Biochemist: The target is a Bet v1-like protein from leotiomyceta: MPDITTDVTRIIDAPIGQVWGIVTSFGAEILWFPKCVSSSLEGYGPGSVRTILWESNQWVNEVREVMLFCDPVKHHLRFQVHNKDVGETEGGIFSNIVLEDIDGKSTKFRWYGESNPLEDPVLRASLLTYVENMYADCAEAIGQKLSRK

The starting nanobody, numbered sequentially along its chain, is: QVQLQESGGGLVQPGSSLRLSCAASGFDFDKFYLHWVRQAPGKGPEWVSIIINDGNRTNYATSVKGRFSISRDNPSKTLYLQMNSLRPEDSAVYYCARYELKSGSPSGGYGKAYRGQGTQVTVSS

Modelled complex:
């Protein structure tokens, strides 16, 4: 079983249904995802594949991700990184977004990754820090987007 | 060309503090994550800490967590390491470093690594 590699939890001051609508809208990431310069979607729902391009940086500029399942009752979205040079190596790289309602007004937003651990400590620290920052920035961006009604 | 220059090392007693600096030039400093790594005599490099490009997130090796603090000042293009409660096992040459991953492949290792000549920290009674 892959280890949990990054696990970010934030409180978003917005109702769970609104947060859920944003995170499950595969293909619309240019509207909310920080530093996204384009996104596209092949198919719909489970089995769909999104492609996200970000501003050039020292780490990752592009990802392809397959939606594995989307449970609107449990507010659990699971998807897998499907880049040719990443998703093929060992055991896969997975993401989970899980939402929990707080008092009908706020959302506990949790985003965690699963993969085999990297052995090189500099590479591991680099990737974990990048992904932690990205997940945290996403939670902040969603909160800001929803507060501008 | 990329240049990194460490300073601020020295000989100190256990329990002391030191602040290391790394002056950077030759690249857009505020677009890169930066690291401190250290190397004791006869040992391989040991990763110490990382800071993201805007300075808002950091991570540390367990051996230094709670004692060391990484920071950066992007206007002056300077990276810092505040080292508190120093121990003899912290003795090493300290390097600031910029690493680049191979594009799209966390398992592919580094594309390039840049570091300075290092600054010596010696903790002894």
């Amino acid at each position: 079983m892959p280890d949990i590699t990054t696990d970010v939890t934030r409180i978003i001051d917005a109702p769970i249904g609104q947060v859920w609508g944003i995170v499950t809208s595969f293909g619309a990431e240019i509207l909310w995802f920080p530093k996204c310069v384009s996104s596209s979607l092949e198919g719909y729902g489970p089995g769909s594949v999104r492609t996200i391009l970000w501003e050039s940086n020292q780490w990752v500029n592009e990802v392809r991700e397959v939606m594995l399942f989307c449970d609107p009752v449990k507010h659990h979205l699971r998807f897998q990184v499907h880049n040719k040079d990443v998703g093929e190596t060992e055991g896969g790289i997975f993401s989970n977004i899980v939402l929990e309602d707080i008092d009908g007004k706020s959302t506990k937003f949790r985003w965690y990754g699963e993969s085999n651990p990297l052995e090189d400590p500099v590479l591991r620290a680099s990737l974990l820090t990048y992904v932690e920052n990205m997940y945290a920035d996403c939670a902040e961006a969603i909160g800001q987007k929803l507060s501008r009604k | 060309q990329v240049q990194l220059q460490e300073s601020g090392g020295g000989l100190v007693q256990p329990g002391s503090s030191l602040r290391l600096s790394c002056a950077a030039s030759g690249f857009d400093f505020d677009k890169f994550y930066l690291h401190w790594v250290r190397q004791a005599p006869g040992k391989g490099p040991e990763w110490v800490s990382i800071i993201i490009n805007d300075g808002n997130r950091t991570n540390y090796a367990t051996s230094v967590k709670g004692r060391f603090s990484i920071s950066r000042d992007n206007p002056s293009k300077t990276l810092y390491l505040q080292m508190n409660s120093l121990r003899p096992e912290d003795s090493a040459v300290y390097y600031c470093a910029r690493y680049e991953l191979k594009s799209g492949s966390p398992s592919g290792g580094y594309g390039k690594a840049y570091r300075g000549q290092g600054t010596q920290v010696t903790v002894s009674s």

Structural biologist: The structures here are modelled, so every effect on binding is a prediction rather than a measurement.

Biochemist: The first round is R57Q+G104R, in CDR2 and CDR3. Is binding to the target preserved?

Structural biologist: No, it's predicted to fall sharply. The binder's Arg57 hydrogen-bonds to target Asn133 and forms a salt bridge with Asp137, despite the like charge of target Arg10 nearby. Binder Gly104 only grazes target Trp59, Asp85 and Val86. The variant has no reliable pose. Losing one charge or adding a bulky one elsewhere could be responsible, and the starting design remains the parent.

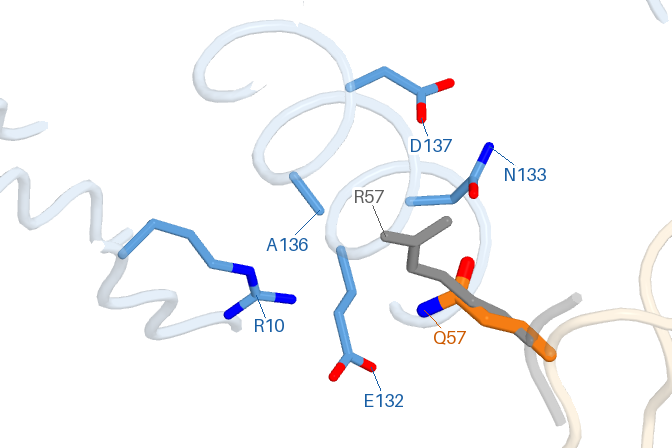
R57Q near target Arg10, Asn133 and Asp137, with the old side chain gray, the new one orange and target residues blue. Dashes in these pictures mark polar contacts in a single prediction; the text counts only contacts that most of the models share.

Biochemist: If S107F, in CDR3, were the only difference from the parent, would binding remain the same?

Structural biologist: No, predicted binding increases. The serine hardly reaches target Thr89, whereas phenylalanine rests against target Ile93, in a strand, and Leu127, in a helix. Covering those nonpolar side chains with a ring probably explains the gain. S107F is carried forward.

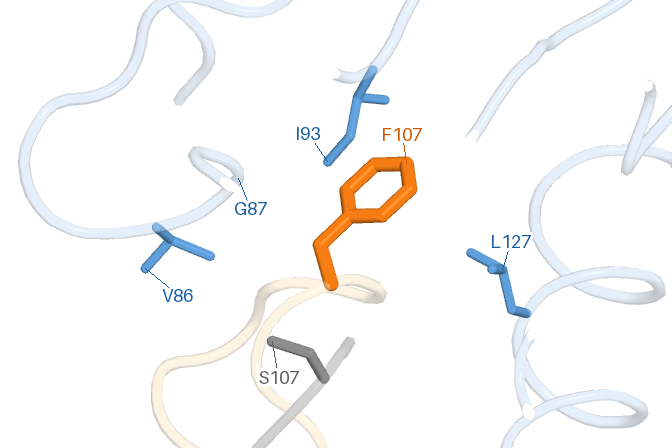
S107F with target Val86, Ile93 and Leu127.

Biochemist: If Y33K+L34M were made in CDR1, would binding suffer?

Structural biologist: Yes, badly, according to the prediction. Binder Tyr33 makes a backbone hydrogen bond to target Gln58 and lies against that residue, Trp59 and Tyr130. Lysine merely brushes Trp59, and the nanobody sits differently. Neither residue at binder position 34 makes steady contact, so I suspect the lost ring, although this pair doesn't isolate it.

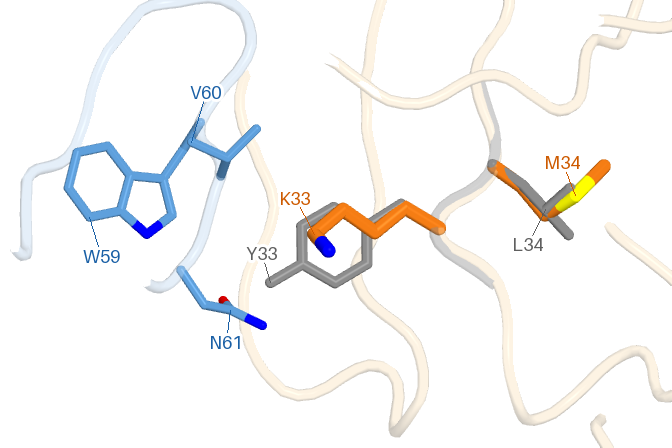
Y33K+L34M with target Trp59, Val60 and Asn61.

Biochemist: What's your verdict on S103G in CDR3: a help, a hindrance, or neither?

Structural biologist: Neither, really, as computed. Serine and glycine both lack a lasting target contact here. The hydrogen bond from binder His35 to target Ser126 disappears at no apparent cost. The parent keeps its serine.

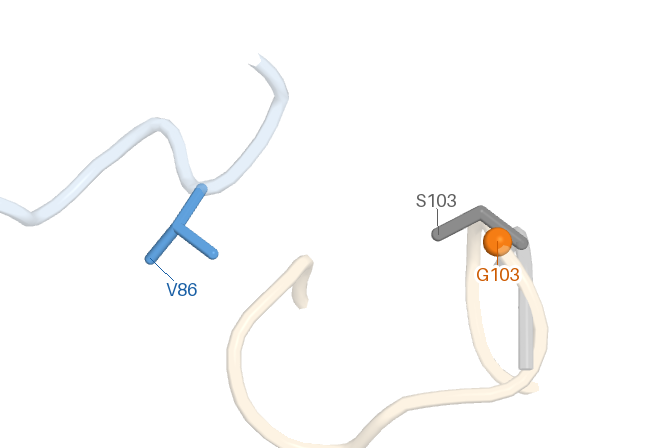
S103G with target Val86.

Biochemist: Is binding preserved in the Y33R variant?

Structural biologist: No, it's predicted to be greatly reduced, and no convincing pose emerges. This single mutation implicates binder Tyr33 directly. Arginine has a flat end, but it is charged and flexible, and probably a poor substitute for a ring against target Trp59 and Tyr130.

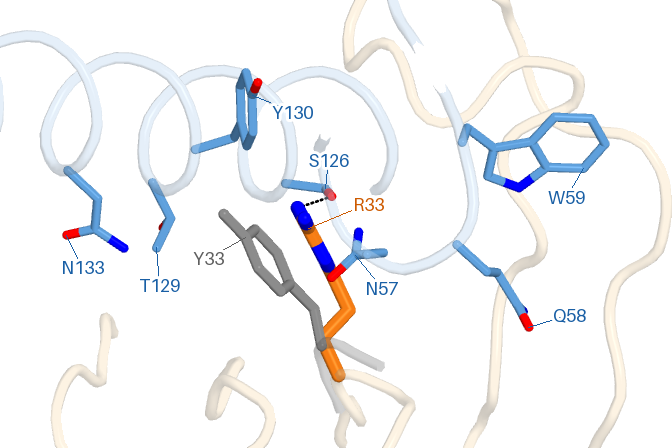
Y33R with target Gln58, Trp59 and Tyr130.

Biochemist: If Y33D+R57K were all that differed from the parent, would binding stay the same?

Structural biologist: No, I'd expect a steep decrease. Aspartate puts a short, charged group where the binder's ring meets target aromatics. Lysine keeps the charge of binder Arg57 but may not reproduce its hydrogen bond to target Asn133. With no trustworthy pose and both mutations present, I can't judge R57K separately.

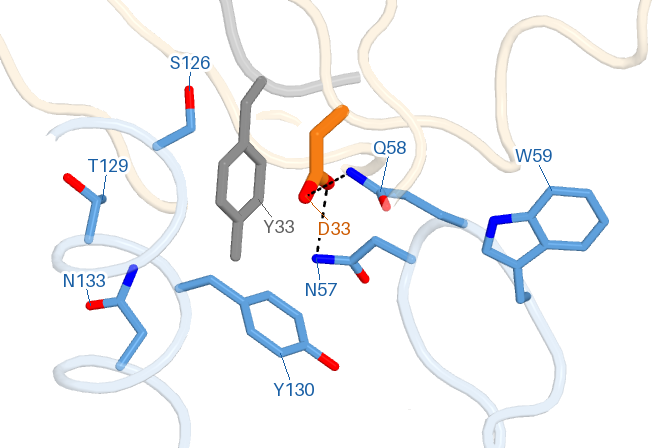
Y33D with target Gln58, Trp59 and Tyr130.

Biochemist: Would binding suffer with I52N, in CDR2?

Structural biologist: No, it holds steady in the prediction. Isoleucine only skims target Thr129 and Asn133, and asparagine just reaches Asn133, so there is probably little packing to lose. Elsewhere, binder Tyr33 gains contact with target Thr129, and binder Tyr99 a backbone hydrogen bond to target Gln58, without a net benefit. The mutation isn't kept.

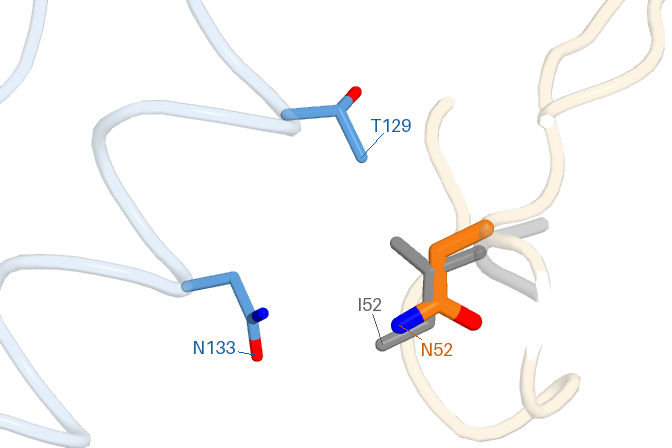
I52N with target Thr129 and Asn133.

Biochemist: Is Y33K+P106F a help, a hindrance, or neither?

Structural biologist: A severe hindrance to predicted binding. Besides losing its Tyr33 ring, the binder gives up Pro106, a CDR3 residue nestled against target Trp59, Val60 and Leu127. Proline is compact and restrains the backbone, so phenylalanine might crowd the site or loosen the loop. There is no dependable pose to check that against, and Y33K could account for the loss by itself.

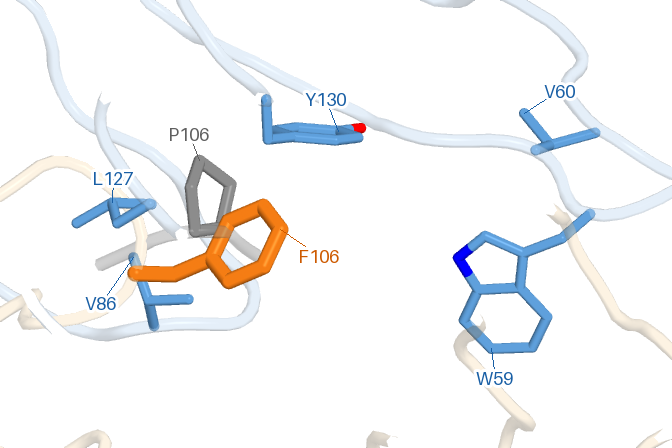
P106F with target Trp59, Val60 and Leu127.

Biochemist: Is binding preserved with Y33K alone?

Structural biologist: No, modelled binding is far weaker, again without a credible pose. Taking the ring away from target Gln58, Trp59 and Tyr130 and supplying lysine is enough for a large loss. The earlier pairs therefore say little about L34M or P106F.

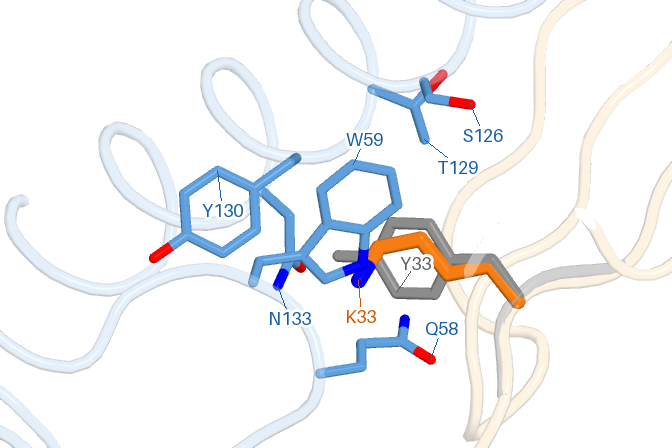
Y33K with target Gln58, Trp59, Thr129 and Tyr130.

Biochemist: With I52F+P106M as the only changes, would binding remain the same?

Structural biologist: No, it's computed to drop substantially. Binder position 52 goes from marginal contact to lying against target Tyr130, while position 106 trades target Trp59, Val60 and Leu127 for Trp54 and Tyr130. The pose shifts. Some other contacts form, but binder Tyr33 leaves target Trp59, and binder Phe107 leaves target Leu127. The larger side chains seem to displace a better arrangement, though I can't apportion the blame.

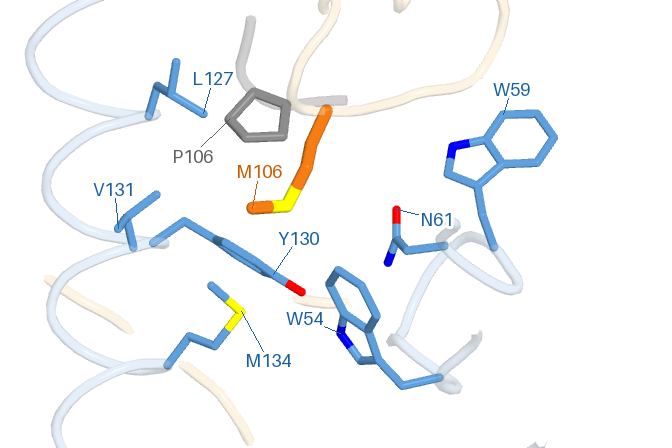
P106M with target Trp54, Trp59, Leu127 and Tyr130.

Biochemist: If Y99T+L101V were made in CDR3, would binding suffer?

Structural biologist: Yes, the predicted loss is large. In the parent, binder Tyr99 leans on target Val122, and binder Leu101 on target Trp59. Both replacements are shorter and branch close to the backbone, so they may fail to reach those surfaces. That remains an inference, since the variant can't be placed with confidence.

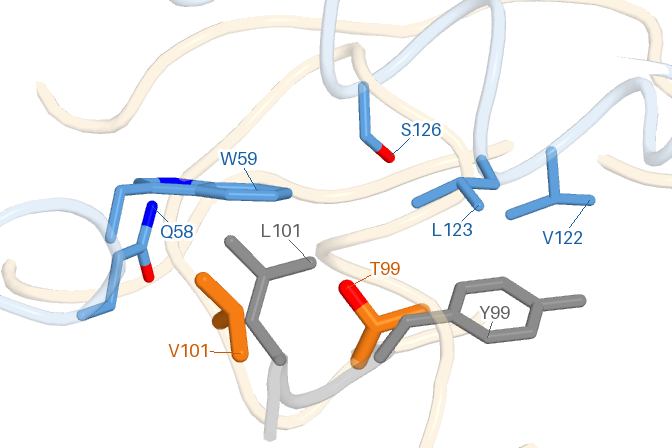
Y99T+L101V with target Trp59, Val122 and Leu123.

Biochemist: And your verdict on L101F+S105Y, in the same loop: help, hindrance, or neither?

Structural biologist: A big help, by prediction. Binder Phe101 retains leucine's contact with target Trp59 and extends to Leu123 and Ser126 on the target helix. At binder position 105, serine's backbone-to-backbone hydrogen bond with target Trp59 gives way to tyrosine packing against target Val60. Binder Pro106 also gains target Leu123 and Ser126, and binder Tyr33 gains target Thr129, although binder His35 loses its bond to Ser126. The rings plausibly fill the interface more completely, but neither can take sole credit. Both join S107F in the parent.

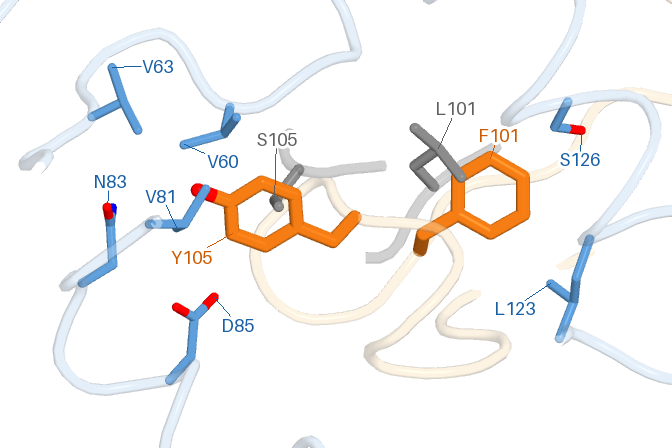
L101F+S105Y with target Val60, Asn83, Leu123 and Ser126.

Biochemist: Does the N59Y variant, in CDR2, preserve binding?

Structural biologist: No, predicted binding is much reduced. Binder Asn59 hydrogen-bonds to target Thr129 and Glu132. Tyrosine lies against both and still bonds to Glu132, but the bond to Thr129 is gone. This polar stretch of helix may prefer a small amide, although the contacts don't fully explain so large a drop.

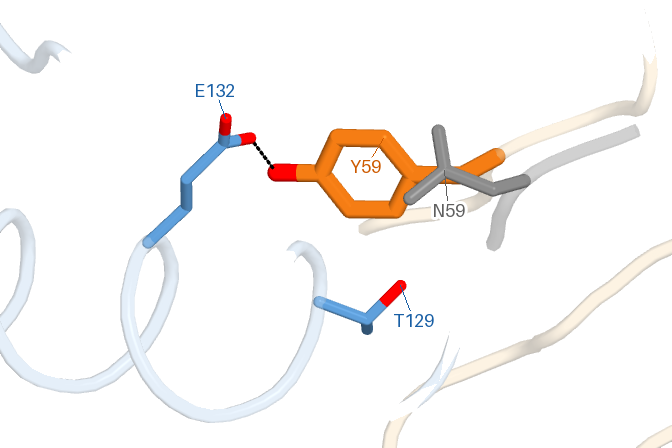
N59Y with target Thr129 and Glu132.

Biochemist: If Y33K were the only difference from this newer parent, would binding remain the same?

Structural biologist: No, it's again expected to decrease sharply. The tyrosine engages target Gln58, Trp59, Thr129 and Tyr130, whereas lysine finds no stable partner and the binder adopts another pose. The added CDR3 rings apparently can't compensate.

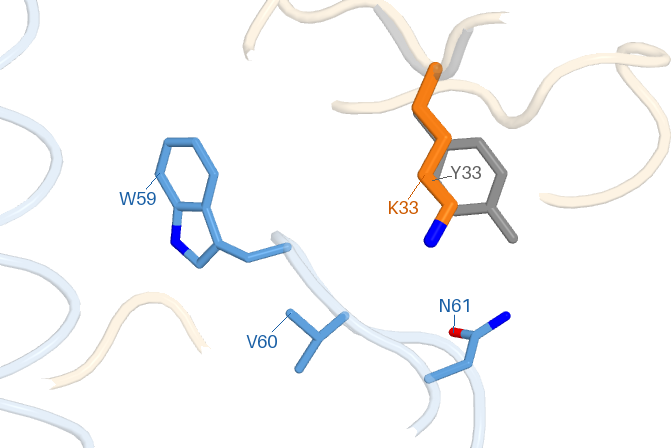
Y33K with target Trp59, Val60 and Asn61.

Biochemist: Would binding suffer if the mutation were Y33T?

Structural biologist: Yes, heavily, in the model. Threonine keeps the backbone hydrogen bond to target Gln58 and adds another bond to it, but loses the packing against target Trp59, Thr129 and Tyr130. Binder Ile50 and Ile52 pick up contacts on the target helix without rescuing it. Since threonine is uncharged, the missing ring is the likeliest common cause across the mutations at this position.

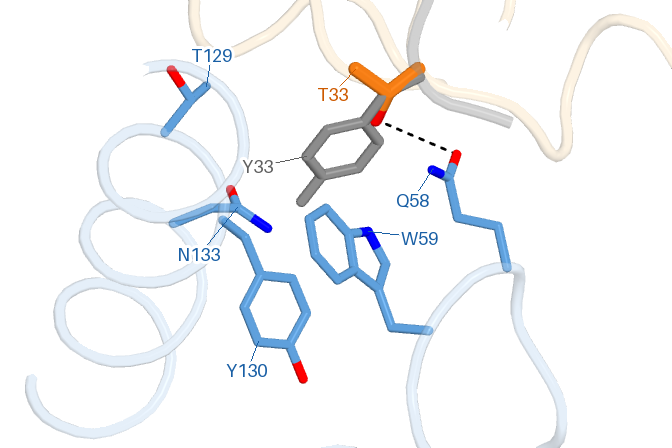
Y33T with target Gln58, Trp59, Thr129 and Tyr130.

Biochemist: Would you call G104E, in CDR3, a help, a hindrance, or neither?

Structural biologist: A major hindrance, as predicted from the structures. In this parent, binder Gly104 and target Val60 share a hydrogen bond between their backbones. Glutamate holds no steady contact. Hydrogen bonds from binder Tyr33 to target Gln58 and from binder Tyr110 to target Asp120 also vanish, as does binder Pro106's contact with target Ser126. Glycine may permit a close approach or a turn that larger residues resist.

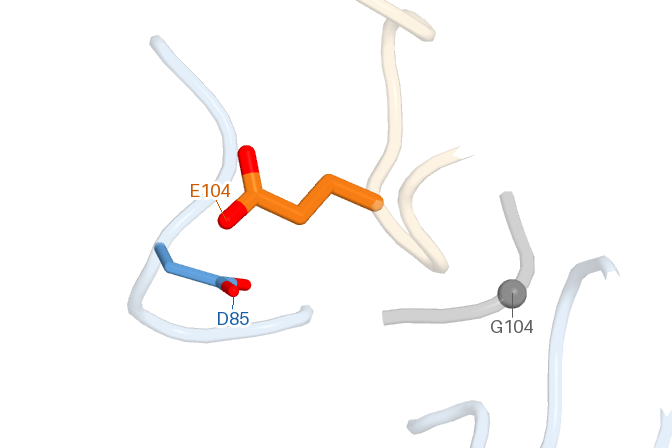
G104E with target Asp85.

Biochemist: Is binding preserved when S103G is made in the current parent?

Structural biologist: Preserved and improved, the prediction says. Serine rests against target Asp85, while glycine instead makes a backbone hydrogen bond to target Asn83, and binder Tyr105 gains contact with target Ile93. This mutation is neutral in the round before L101F+S105Y enter the parent, so glycine's flexibility seems useful only once its neighbours have changed. It is carried forward.

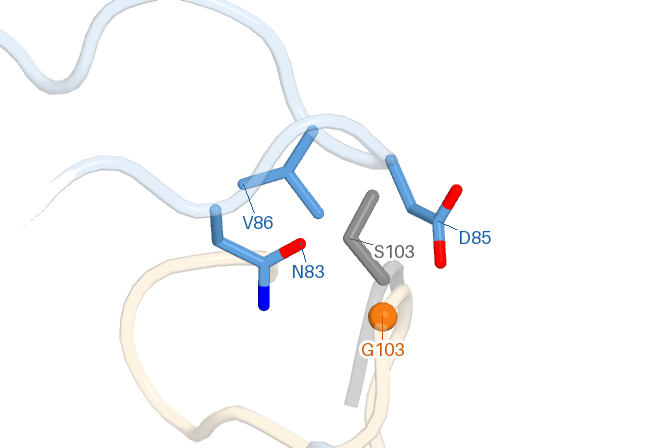
S103G with target Asn83, Asp85 and Val86.

Biochemist: Which design is best overall?

Structural biologist: The one carrying L101F+S103G+S105Y+S107F. It is predicted to bind far better than the start, with a confidently modelled interface: QVQLQESGGGLVQPGSSLRLSCAASGFDFDKFYLHWVRQAPGKGPEWVSIIINDGNRTNYATSVKGRFSISRDNPSKTLYLQMNSLRPEDSAVYYCARYEFKGGYPFGGYGKAYRGQGTQVTVSS

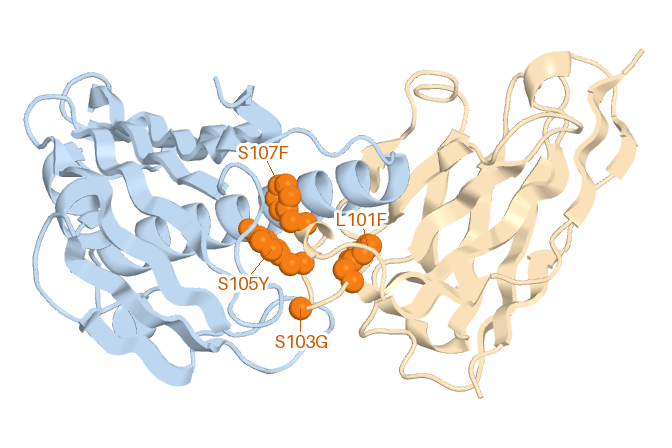
The whole final complex, with the target pale blue, the binder pale orange and side chains that differ from the start as orange spheres.

Biochemist: What does this target want from a binder?

Structural biologist: The predictions favor aromatic side chains against the target's Trp59 loop and the helix bearing Leu123, Leu127 and Tyr130. Binder Tyr33 spans both and is the clearest requirement. In CDR3, they favor Phe101 together with Tyr105, plus Phe107 against target Ile93 and Leu127. Between those rings they favor compact residues: Gly103 and Gly104 for backbone hydrogen bonds, and probably Pro106.

On the polar part of the helix, they favor binder Asn59 bonding to target Thr129 and Glu132. Binder Arg57 and Tyr99 look worth keeping, though neither is mutated alone. Binder Trp47 and Tyr110 cover target Val122, but their importance is untested. Binder position 52 tolerates isoleucine or asparagine.

On the binder, the predictions argue against charged or small residues at 33, glutamate at 104, tyrosine at 59, and shortening 99 and 101 together. Added bulk is favored where it extends the existing packing, and disfavored where it shifts the pose, as enlarging 52 and 106 together does.